# Nanobody variants against restriction endonuclease subunit S

The target is restriction endonuclease subunit S from Pseudomonadota, possibly one domain of it.

Target sequence: MVYPKLRFPQFKDCEGWRVVRISDLLVEKKRPVKLENETEYCLVTVKRRHGGITLREVAKGKEIKVQSQFRVFTDDFLISKRQIVHCACGVLPEELDGSIVSNEYSVLNAKENVNITFFNYFCHQPIVEKSFLDCSSGIVIEKMLFKLDEWMKQEFYFPKNPKEQQAIADCLSSLDKLINEENEQIGRLKDHKKGLMQQLFPNI

Starting nanobody, numbered sequentially like the target: QLQLVESGGGLVQAGGSMRLSCAASGSIPKALMGWHRQAPGKQRELVAAINSELPYYDDSVKGRFTISRDNTKNTVYLQMNSLKVEDTAVYYCARYVPGGPVKIYWGQGTQVTVSS

Co-folded model of the target and the binder:
């Protein structure tokens, strides 16, 4: 049992973090989809380095080369089996609810008393990120494949109280929101400067 | 019910710039929005998409096109720079309502013509 160096006051007297297995926290979900030739589907991609999940493609069933597809829903935790060594994992956002993925992804869902938003931040820890590599194998160094069954047996210290999980998730997500807003403003300022450079100098 | 109206298309010289707008009749602050294009004789293809936080771009337009949104105006933009003749197409705004199956609302399209 271990204690964080910083803890919200309301949890100060609670038990420390206990060792848990990933299989105690998550369950794999498989939801096969029969692709229909003329139905349009949204396919998603999980960005590397905890970059989130975004739309990749809109395609009719007849245009999708890999016919074995699986439905994903809000709050599913997705792991790119080939890119997880670069931390390509994340939580499916509401706007992508009902999208599809191939078996290139592991699709997991939180068990009782597990906050999936907290779990996503939990995966940002260096020790958990190392476990992605440790549970991957490959013939070529750039082409590793994730072994979900091995990773599900990995053990970590984890806070059992879902209220503490939520408090941590709320704090960290509020900071990420502010960071994203600042990054958008920086982008706008860079575009404005580029425009001024083009206009303030004569084109001779 | 939901309406999407594209504007800003027209004729532009290669190397030039153009900004497309898509005004939505309803609120879009968390909506997944996108731009598609259809060149003569080709299938409609996804050009760019944006959710509340993350843009996506097709490889053919990365570094040249920028998708953005203004939620106070319920409008999505496509800034197109360094235009090429192969960018000539009808550009469609789309709103995606996820589910199984997804429901896609299309605009009527705006013509972009890039001349050499």
């Amino acid at each position: 049992m271990v204690y964080p160096k910083l803890r919200f006051p309301q949890f100060k007297d609670c038990e420390g973090w206990r060792v848990v297995r990933i299989s105690d926290l998550l369950v794999e979900k498989k939801r096969p989809v029969k692709l229909e030739n003329e139905t349009e589907y949204c396919l998603v991609t999980v960005k590397r380095r905890h970059g989130g999940i975004t739309l990749r493609e809109v395609a009719k069933g007849k245009e999708i080369k890999v016919q074995s597809q699986f439905r994903v829903f809000t709050d599913d935790f997705l792991i790119s089996k080939r890119q997880i060594v670069h931390c390509a994992c994340g939580v499916l956002p509401e706007e992508l609810d009902g999208s599809i993925v191939s078996n290139e992804y592991s699709v997991l869902n939180a068990k009782e008393n597990v906050n999936i938003t907290f779990f996503n931040y939990f995966c940002h820890q260096p020790i958990v990120e190392k476990s992605f590599l440790d549970c991957s194998s490959g013939i070529v160094i750039e082409k590793m494949l994730f072994k979900l069954d091995e990773w599900m047996k990995q053990e970590f210290y984890f806070p059992k109280n879902p209220k503490e999980q939520q408090a941590i998730a709320d704090c960290l997500s509020s900071l990420d929101k502010l960071i994203n807003e600042e990054n958008e403003q920086i982008g706008r300022l860079k575009d404005h400067k580029k425009g001024l450079m083009q206009q303030l100098f004569p084109n001779i | 019910q939901l309406q999407l109206v594209e504007s800003g298309g027209g004729l532009v010289q290669a190397g030039g710039s153009m900004r497309l707008s898509c005004a939505a009749s309803g609120s879009i602050p968390k909506a997944l929005m996108g731009w598609h294009r259809q060149a003569p004789g080709k299938q409609r293809e996804l050009v760019a998409a944006i959710n509340s936080e993350l843009p996506y771009y097709d490889d053919s337009v990365k570094g040249r096109f920028t998708i953005s949104r203004d939620n106070t105006k319920n409008t999505v933009y496509l800034q197109m720079n360094s235009l090429k003749v192969e960018d000539t197409a009808v550009y469609y705004c789309a709103r995606y309502v996820p589910g199984g199956p997804v429901k896609i609302y299309w605009g009527q399209g705006t013509q972009v013509t890039v001349s050499s």

All structures and outcomes here are computed predictions, not experimental measurements.

1. Q: Does changing the binder's Leu32 to Tyr impair binding? A: Yes, predicted binding is badly impaired. Leu32, in CDR1, rests against target Leu55, whereas the mutant has no reliable binding pose. The larger, more polar ring may not fit this hydrophobic contact.

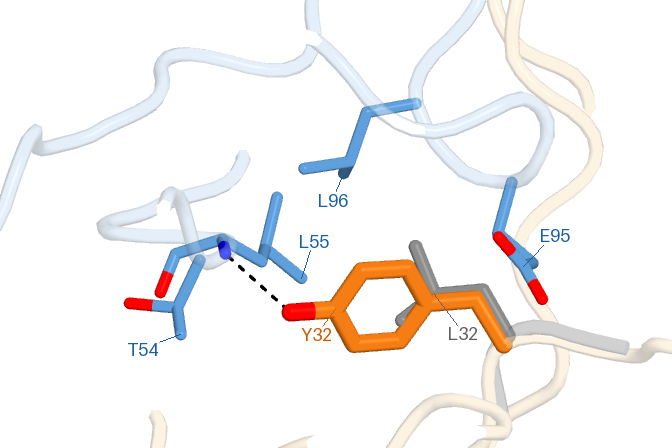
Leu32 to Tyr (old side chain gray, new orange), with target Leu55, Glu95 and Leu96 in blue. Dashes in these pictures mark polar contacts in a single prediction; the text counts only contacts that most of the models share.

2. Q: Might Pro98 to Leu make this a weaker binder? A: Yes, it is predicted to be much weaker. Pro98, in CDR3, lies against target Glu95 and Asp97, and the mutant cannot be placed with confidence. Proline's rigid ring may hold the loop in shape.

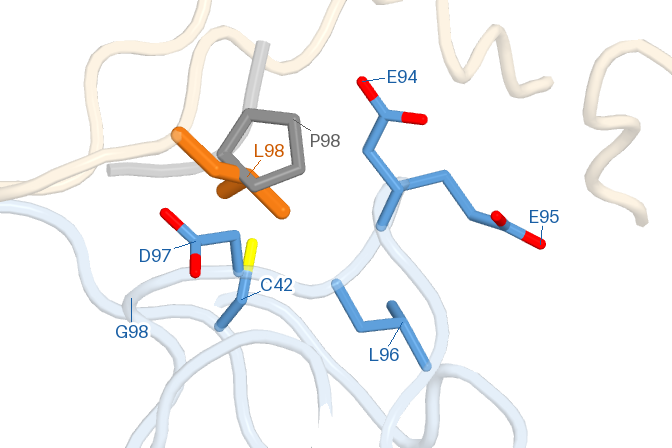
Pro98 to Leu, with target Glu95 and Asp97.

3. Q: Keep, cut or indifferent on Gly100 to Glu? A: Indifferent; predicted binding is flat. This CDR3 glycine only grazes target Arg71 and Gly98. Glutamate forms a salt bridge with that arginine and touches target Phe73, but the cost of shedding water may cancel the gain. Glycine stays.

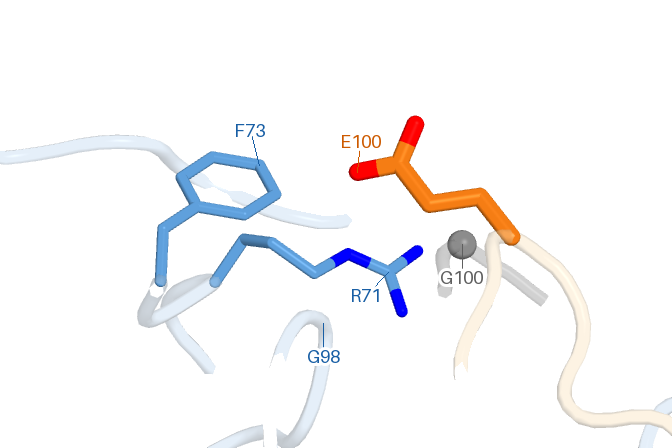
Gly100 to Glu, with target Arg71 and Phe73.

4. Q: Does Asn51 to Tyr impair binding? A: Yes, modelled binding falls sharply. Asn51, in CDR2, hydrogen-bonds to target Glu95, and no convincing pose emerges with tyrosine. A bulky ring probably cannot reproduce the short amide's geometry.

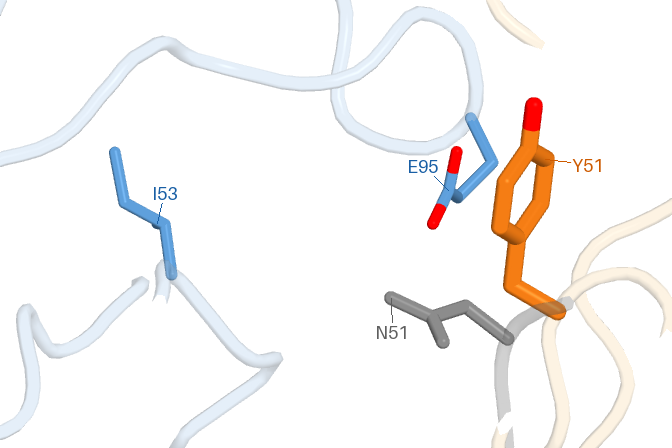
Asn51 to Tyr, with target Ile53 and Glu95.

5. Q: Would Leu32 to Val, Ala49 to Phe, Ser52 to Tyr and Pro98 to Trp together weaken the binder? A: Yes, the predicted loss is large. The original Leu32 and Ala49 touch target Leu55, while the binder's Ser52 and Pro98 meet target Glu95. The mutant lacks a dependable pose. Three new aromatic side chains may crowd the interface, though no single change can be blamed.

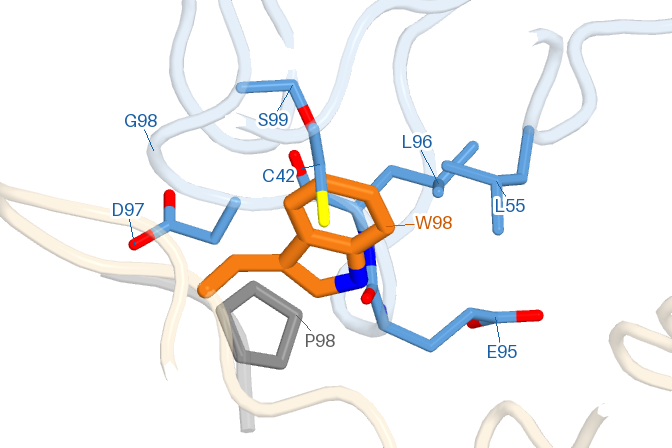
Pro98 to Trp, overlaid on the earlier pose, with target Glu95 and Asp97.

6. Q: What is the call on Pro98 to Tyr: keep, cut or indifferent? A: Cut; computed binding is far worse. Proline's fit against target Glu95 and Asp97 gives way to an uncertain placement. As with leucine, added bulk or a looser backbone could be responsible.

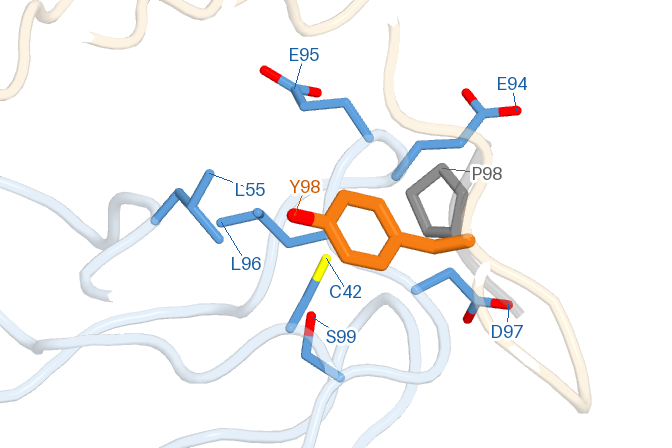
Pro98 to Tyr, overlaid on the earlier pose, with target Glu95 and Asp97.

7. Q: Does Ile104 to Asn impair binding? A: No, it improves predicted binding. In CDR3, isoleucine leans on target Glu40 and Val58, while asparagine hydrogen-bonds to that glutamate, plausibly a better match for a charged neighbor. Other contacts shift too, with binder Asn51 gaining a hydrogen bond to the backbone of target Ile53. This mutant replaces the starting nanobody as the best design so far.

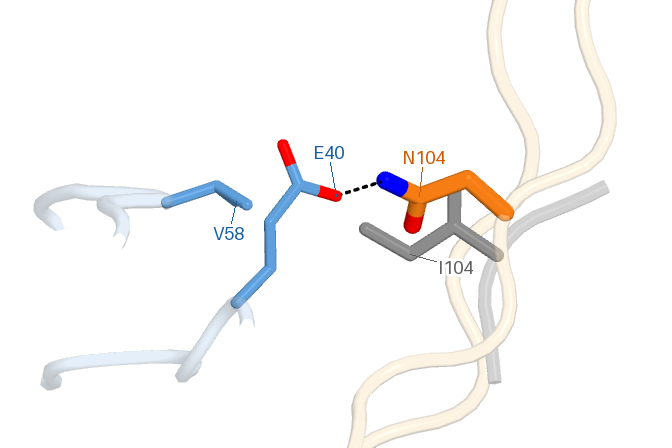
Ile104 to Asn, with target Glu40 and Val58.

8. Q: Could you tell me whether Lys30 to Asn makes a weaker binder? A: Yes, much weaker in the prediction, with no trustworthy pose. Lys30, in CDR1, only brushes target Glu95, so direct contacts do not explain the loss. Its positive charge may help near this acidic patch.

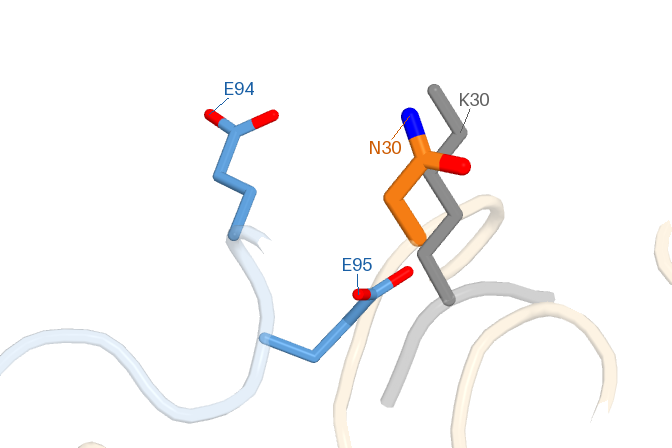
Lys30 to Asn, with target Glu94 and Glu95.

9. Q: Keep, cut or indifferent on combining Lys30 to Arg, Asn51 to Gln, Glu53 to Gly and Pro98 to Val? A: Cut; predicted binding worsens greatly. Beforehand, Asn51 bonds to the backbone of target Ile53 and Pro98 sits against target Cys42 and Leu96, while the other two make little contact. Afterward the pose is uncertain, and the four effects cannot be separated.

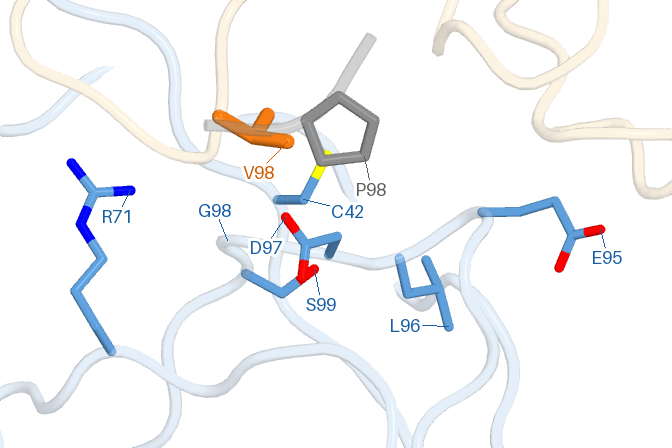
Pro98 to Val, with target Cys42 and Leu96.

10. Q: Do Pro29 to Arg, Glu53 to Ala, Leu54 to Gly and Gly99 to Ser together impair binding? A: No, modelled binding improves. In CDR2, Ala53 meets target Gly52 where glutamate had no steady partner, while Gly54 largely gives up leucine's contacts with target Gly52 and Thr54. In CDR3, Ser99 turns a glancing contact into hydrogen bonds with the backbone of target Asp97. Binder position 29 makes no lasting contact either way. No change can take sole credit, and all four enter the best design so far.

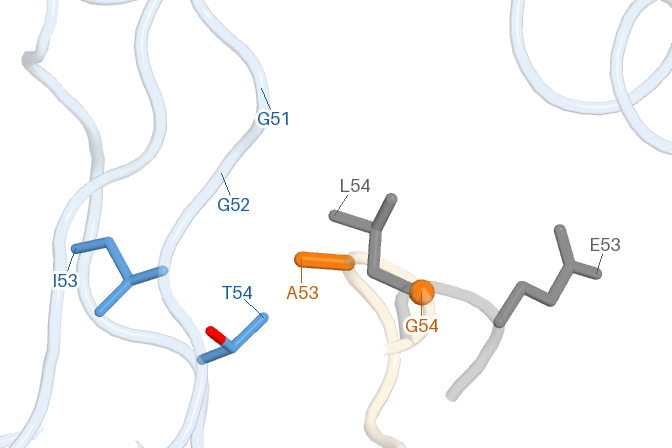
Glu53 to Ala and Leu54 to Gly, the old binder overlaid on the new pose, with target Gly52 and Thr54.

11. Q: Might Pro98 to Val alone make a weaker binder? A: Yes, it is expected to be far weaker. Proline now nestles among target Cys42, Leu96, Gly98 and Ser99. Even similarly sized valine leaves no reliable pose, suggesting that the ring's shape matters beyond its volume.

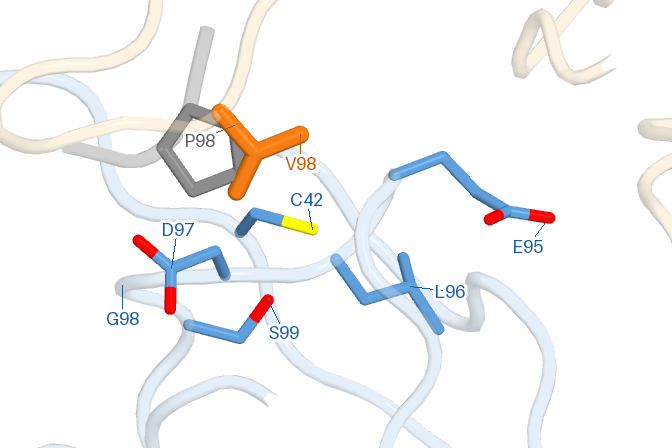
Pro98 to Val, with target Cys42, Leu96, Gly98 and Ser99.

12. Q: Give me a call on Asn51 to Glu: keep, cut or indifferent? A: Cut; predicted binding worsens. Asparagine bonds to the backbone of target Ile53 and touches target Thr54 and Glu95. Glutamate instead forms a salt bridge with target Arg71 in a different pose, perhaps because the original acidic neighborhood repels it.

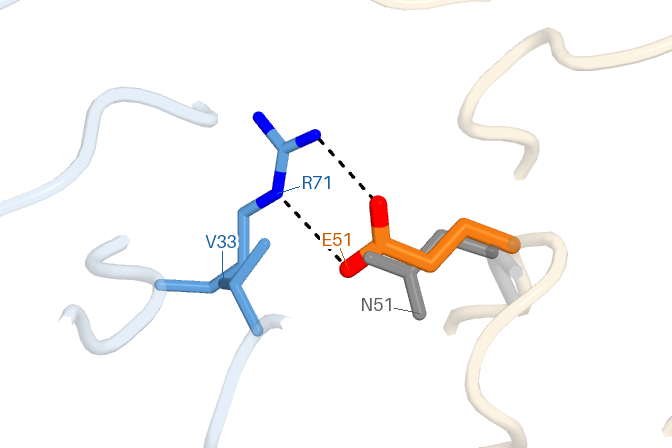
Asn51 to Glu, the old binder overlaid on the new pose, with target Val33 and Arg71.

13. Q: Do Lys30 to Arg, Ala53 to Gly, Val97 to Ile and Asn104 to Val impair binding? A: No; computed binding is left intact. Arg30 gains a salt bridge with target Glu94, and Gly53 trades contact with target Gly52 for a backbone hydrogen bond to target Lys47. Val104 loses the bond to target Glu40, and binder position 97 still has no steady partner. Gains and losses may cancel, and none of these changes is kept.

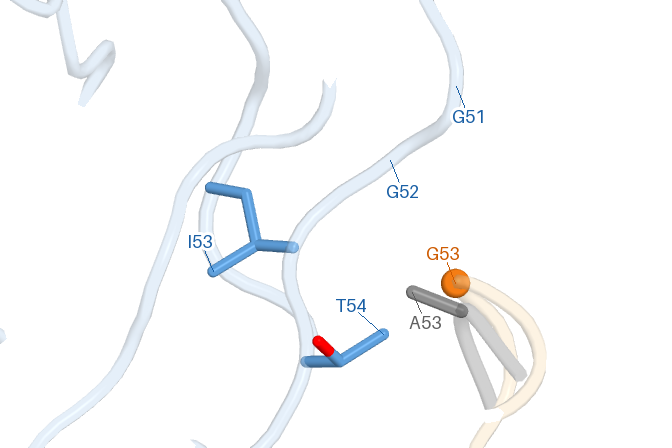
Ala53 to Gly, with target Gly52 and Ile53.

14. Q: Would Tyr96 to Ile make this a weaker binder? A: Not weaker; it is predicted to be far stronger, in fact. This CDR3 tyrosine lies on target Leu55 and Val58, whereas isoleucine merely skims target Cys42 and Glu95. Some other contacts disappear, but binder Val102 gains a backbone hydrogen bond with target Glu40, Asn51 bonds to target Glu95, and framework Leu46 reaches target Val58. The smaller side chain may let the interface settle more favorably. This becomes the best design so far.

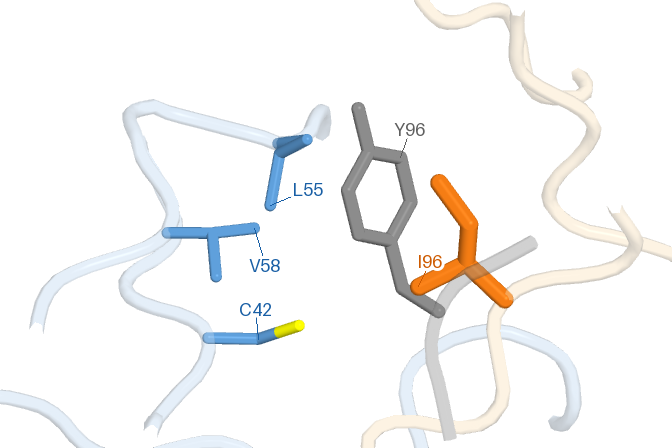
Tyr96 to Ile, with target Cys42, Leu55 and Val58.

15. Q: Keep, cut or indifferent on Tyr56 to Phe? A: Indifferent; modelled binding is about the same. The CDR2 ring stays against target Leu55 and Arg56 but loses target Glu57, so the hydroxyl appears dispensable. Tyrosine stays.

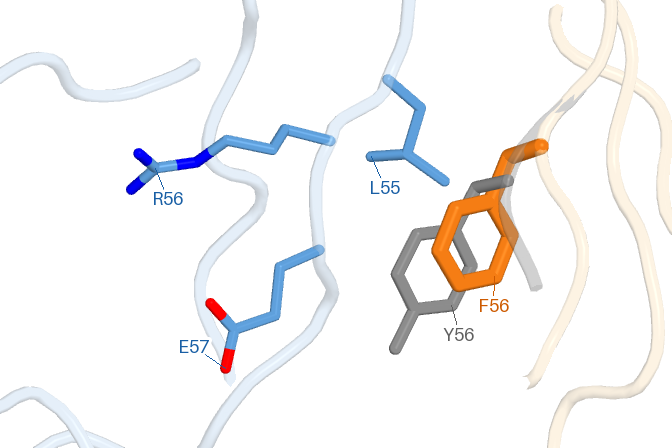
Tyr56 to Phe, with target Leu55, Arg56 and Glu57.

16. Q: Does Leu32 to Tyr impair binding in the best design so far? A: Yes, predicted binding is again severely impaired. Leucine touches target Glu95; tyrosine also reaches target Leu96 and bonds to the backbone of target Leu55. However, binder Ser52 loses its hydrogen bonds to target Glu95, so the ring may disrupt more than it adds.

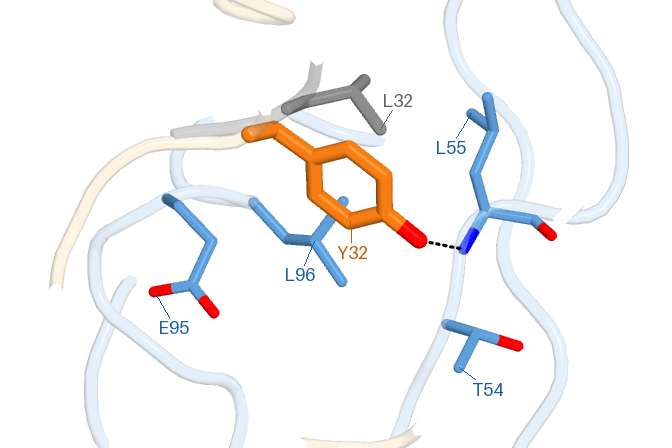
Leu32 to Tyr, with target Leu55, Glu95 and Leu96.

17. Q: Might Val102 to Leu make a weaker binder? A: Not weaker, just about equivalent in the prediction. Both CDR3 side chains touch target Glu40 and Cys42. Leucine reaches target Val58 but gives up target Tyr41 and the backbone bond to target Glu40, apparently an even trade. Valine stays.

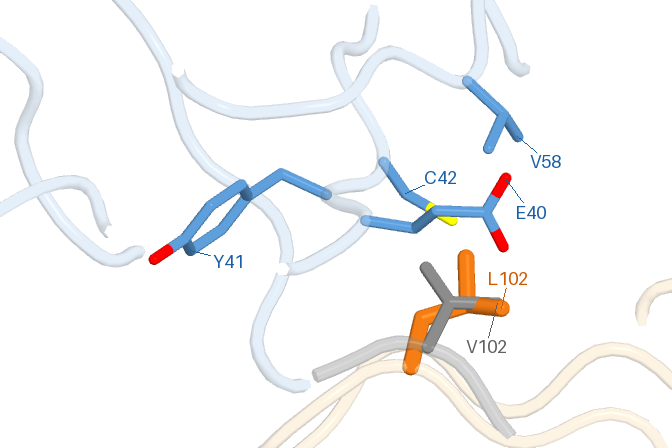
Val102 to Leu, with target Glu40, Tyr41, Cys42 and Val58.

The best design overall is mutant 14, predicted to bind far better than the start. It carries Pro29 to Arg, Glu53 to Ala, Leu54 to Gly, Tyr96 to Ile, Gly99 to Ser and Ile104 to Asn.

Final sequence: QLQLVESGGGLVQAGGSMRLSCAASGSIRKALMGWHRQAPGKQRELVAAINSAGPYYDDSVKGRFTISRDNTKNTVYLQMNSLKVEDTAVYYCARIVPSGPVKNYWGQGTQVTVSS

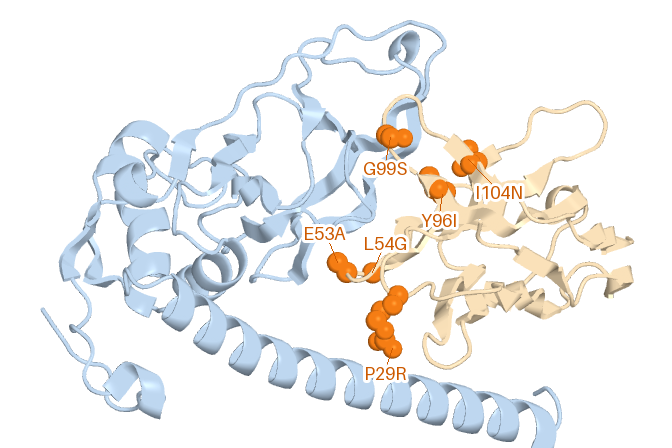
The final complex, with the target pale blue, the binder pale orange and side chains differing from the start as orange spheres.

So what does this target want? At its acidic Glu94 and Glu95 loop, the predictions favor a positive side chain at binder position 30 and short hydrogen-bonding ones at 51 and 52, with leucine at 32. In CDR3 they favor proline at 98, against target Cys42 and Leu96, along with isoleucine over tyrosine at 96 and polar asparagine over isoleucine at 104. Either tested aromatic ring at binder position 56 suits the target strand around Leu55 and Arg56, and either valine or leucine at 102 suits the strand around Cys42.

In the binder, the predictions argue against replacing Pro98, putting tyrosine at 32 or 51, placing glutamate at 51, or swapping Lys30 for asparagine. They also show that an extra contact need not help, especially when it comes at the expense of a neighbor's hydrogen bonds.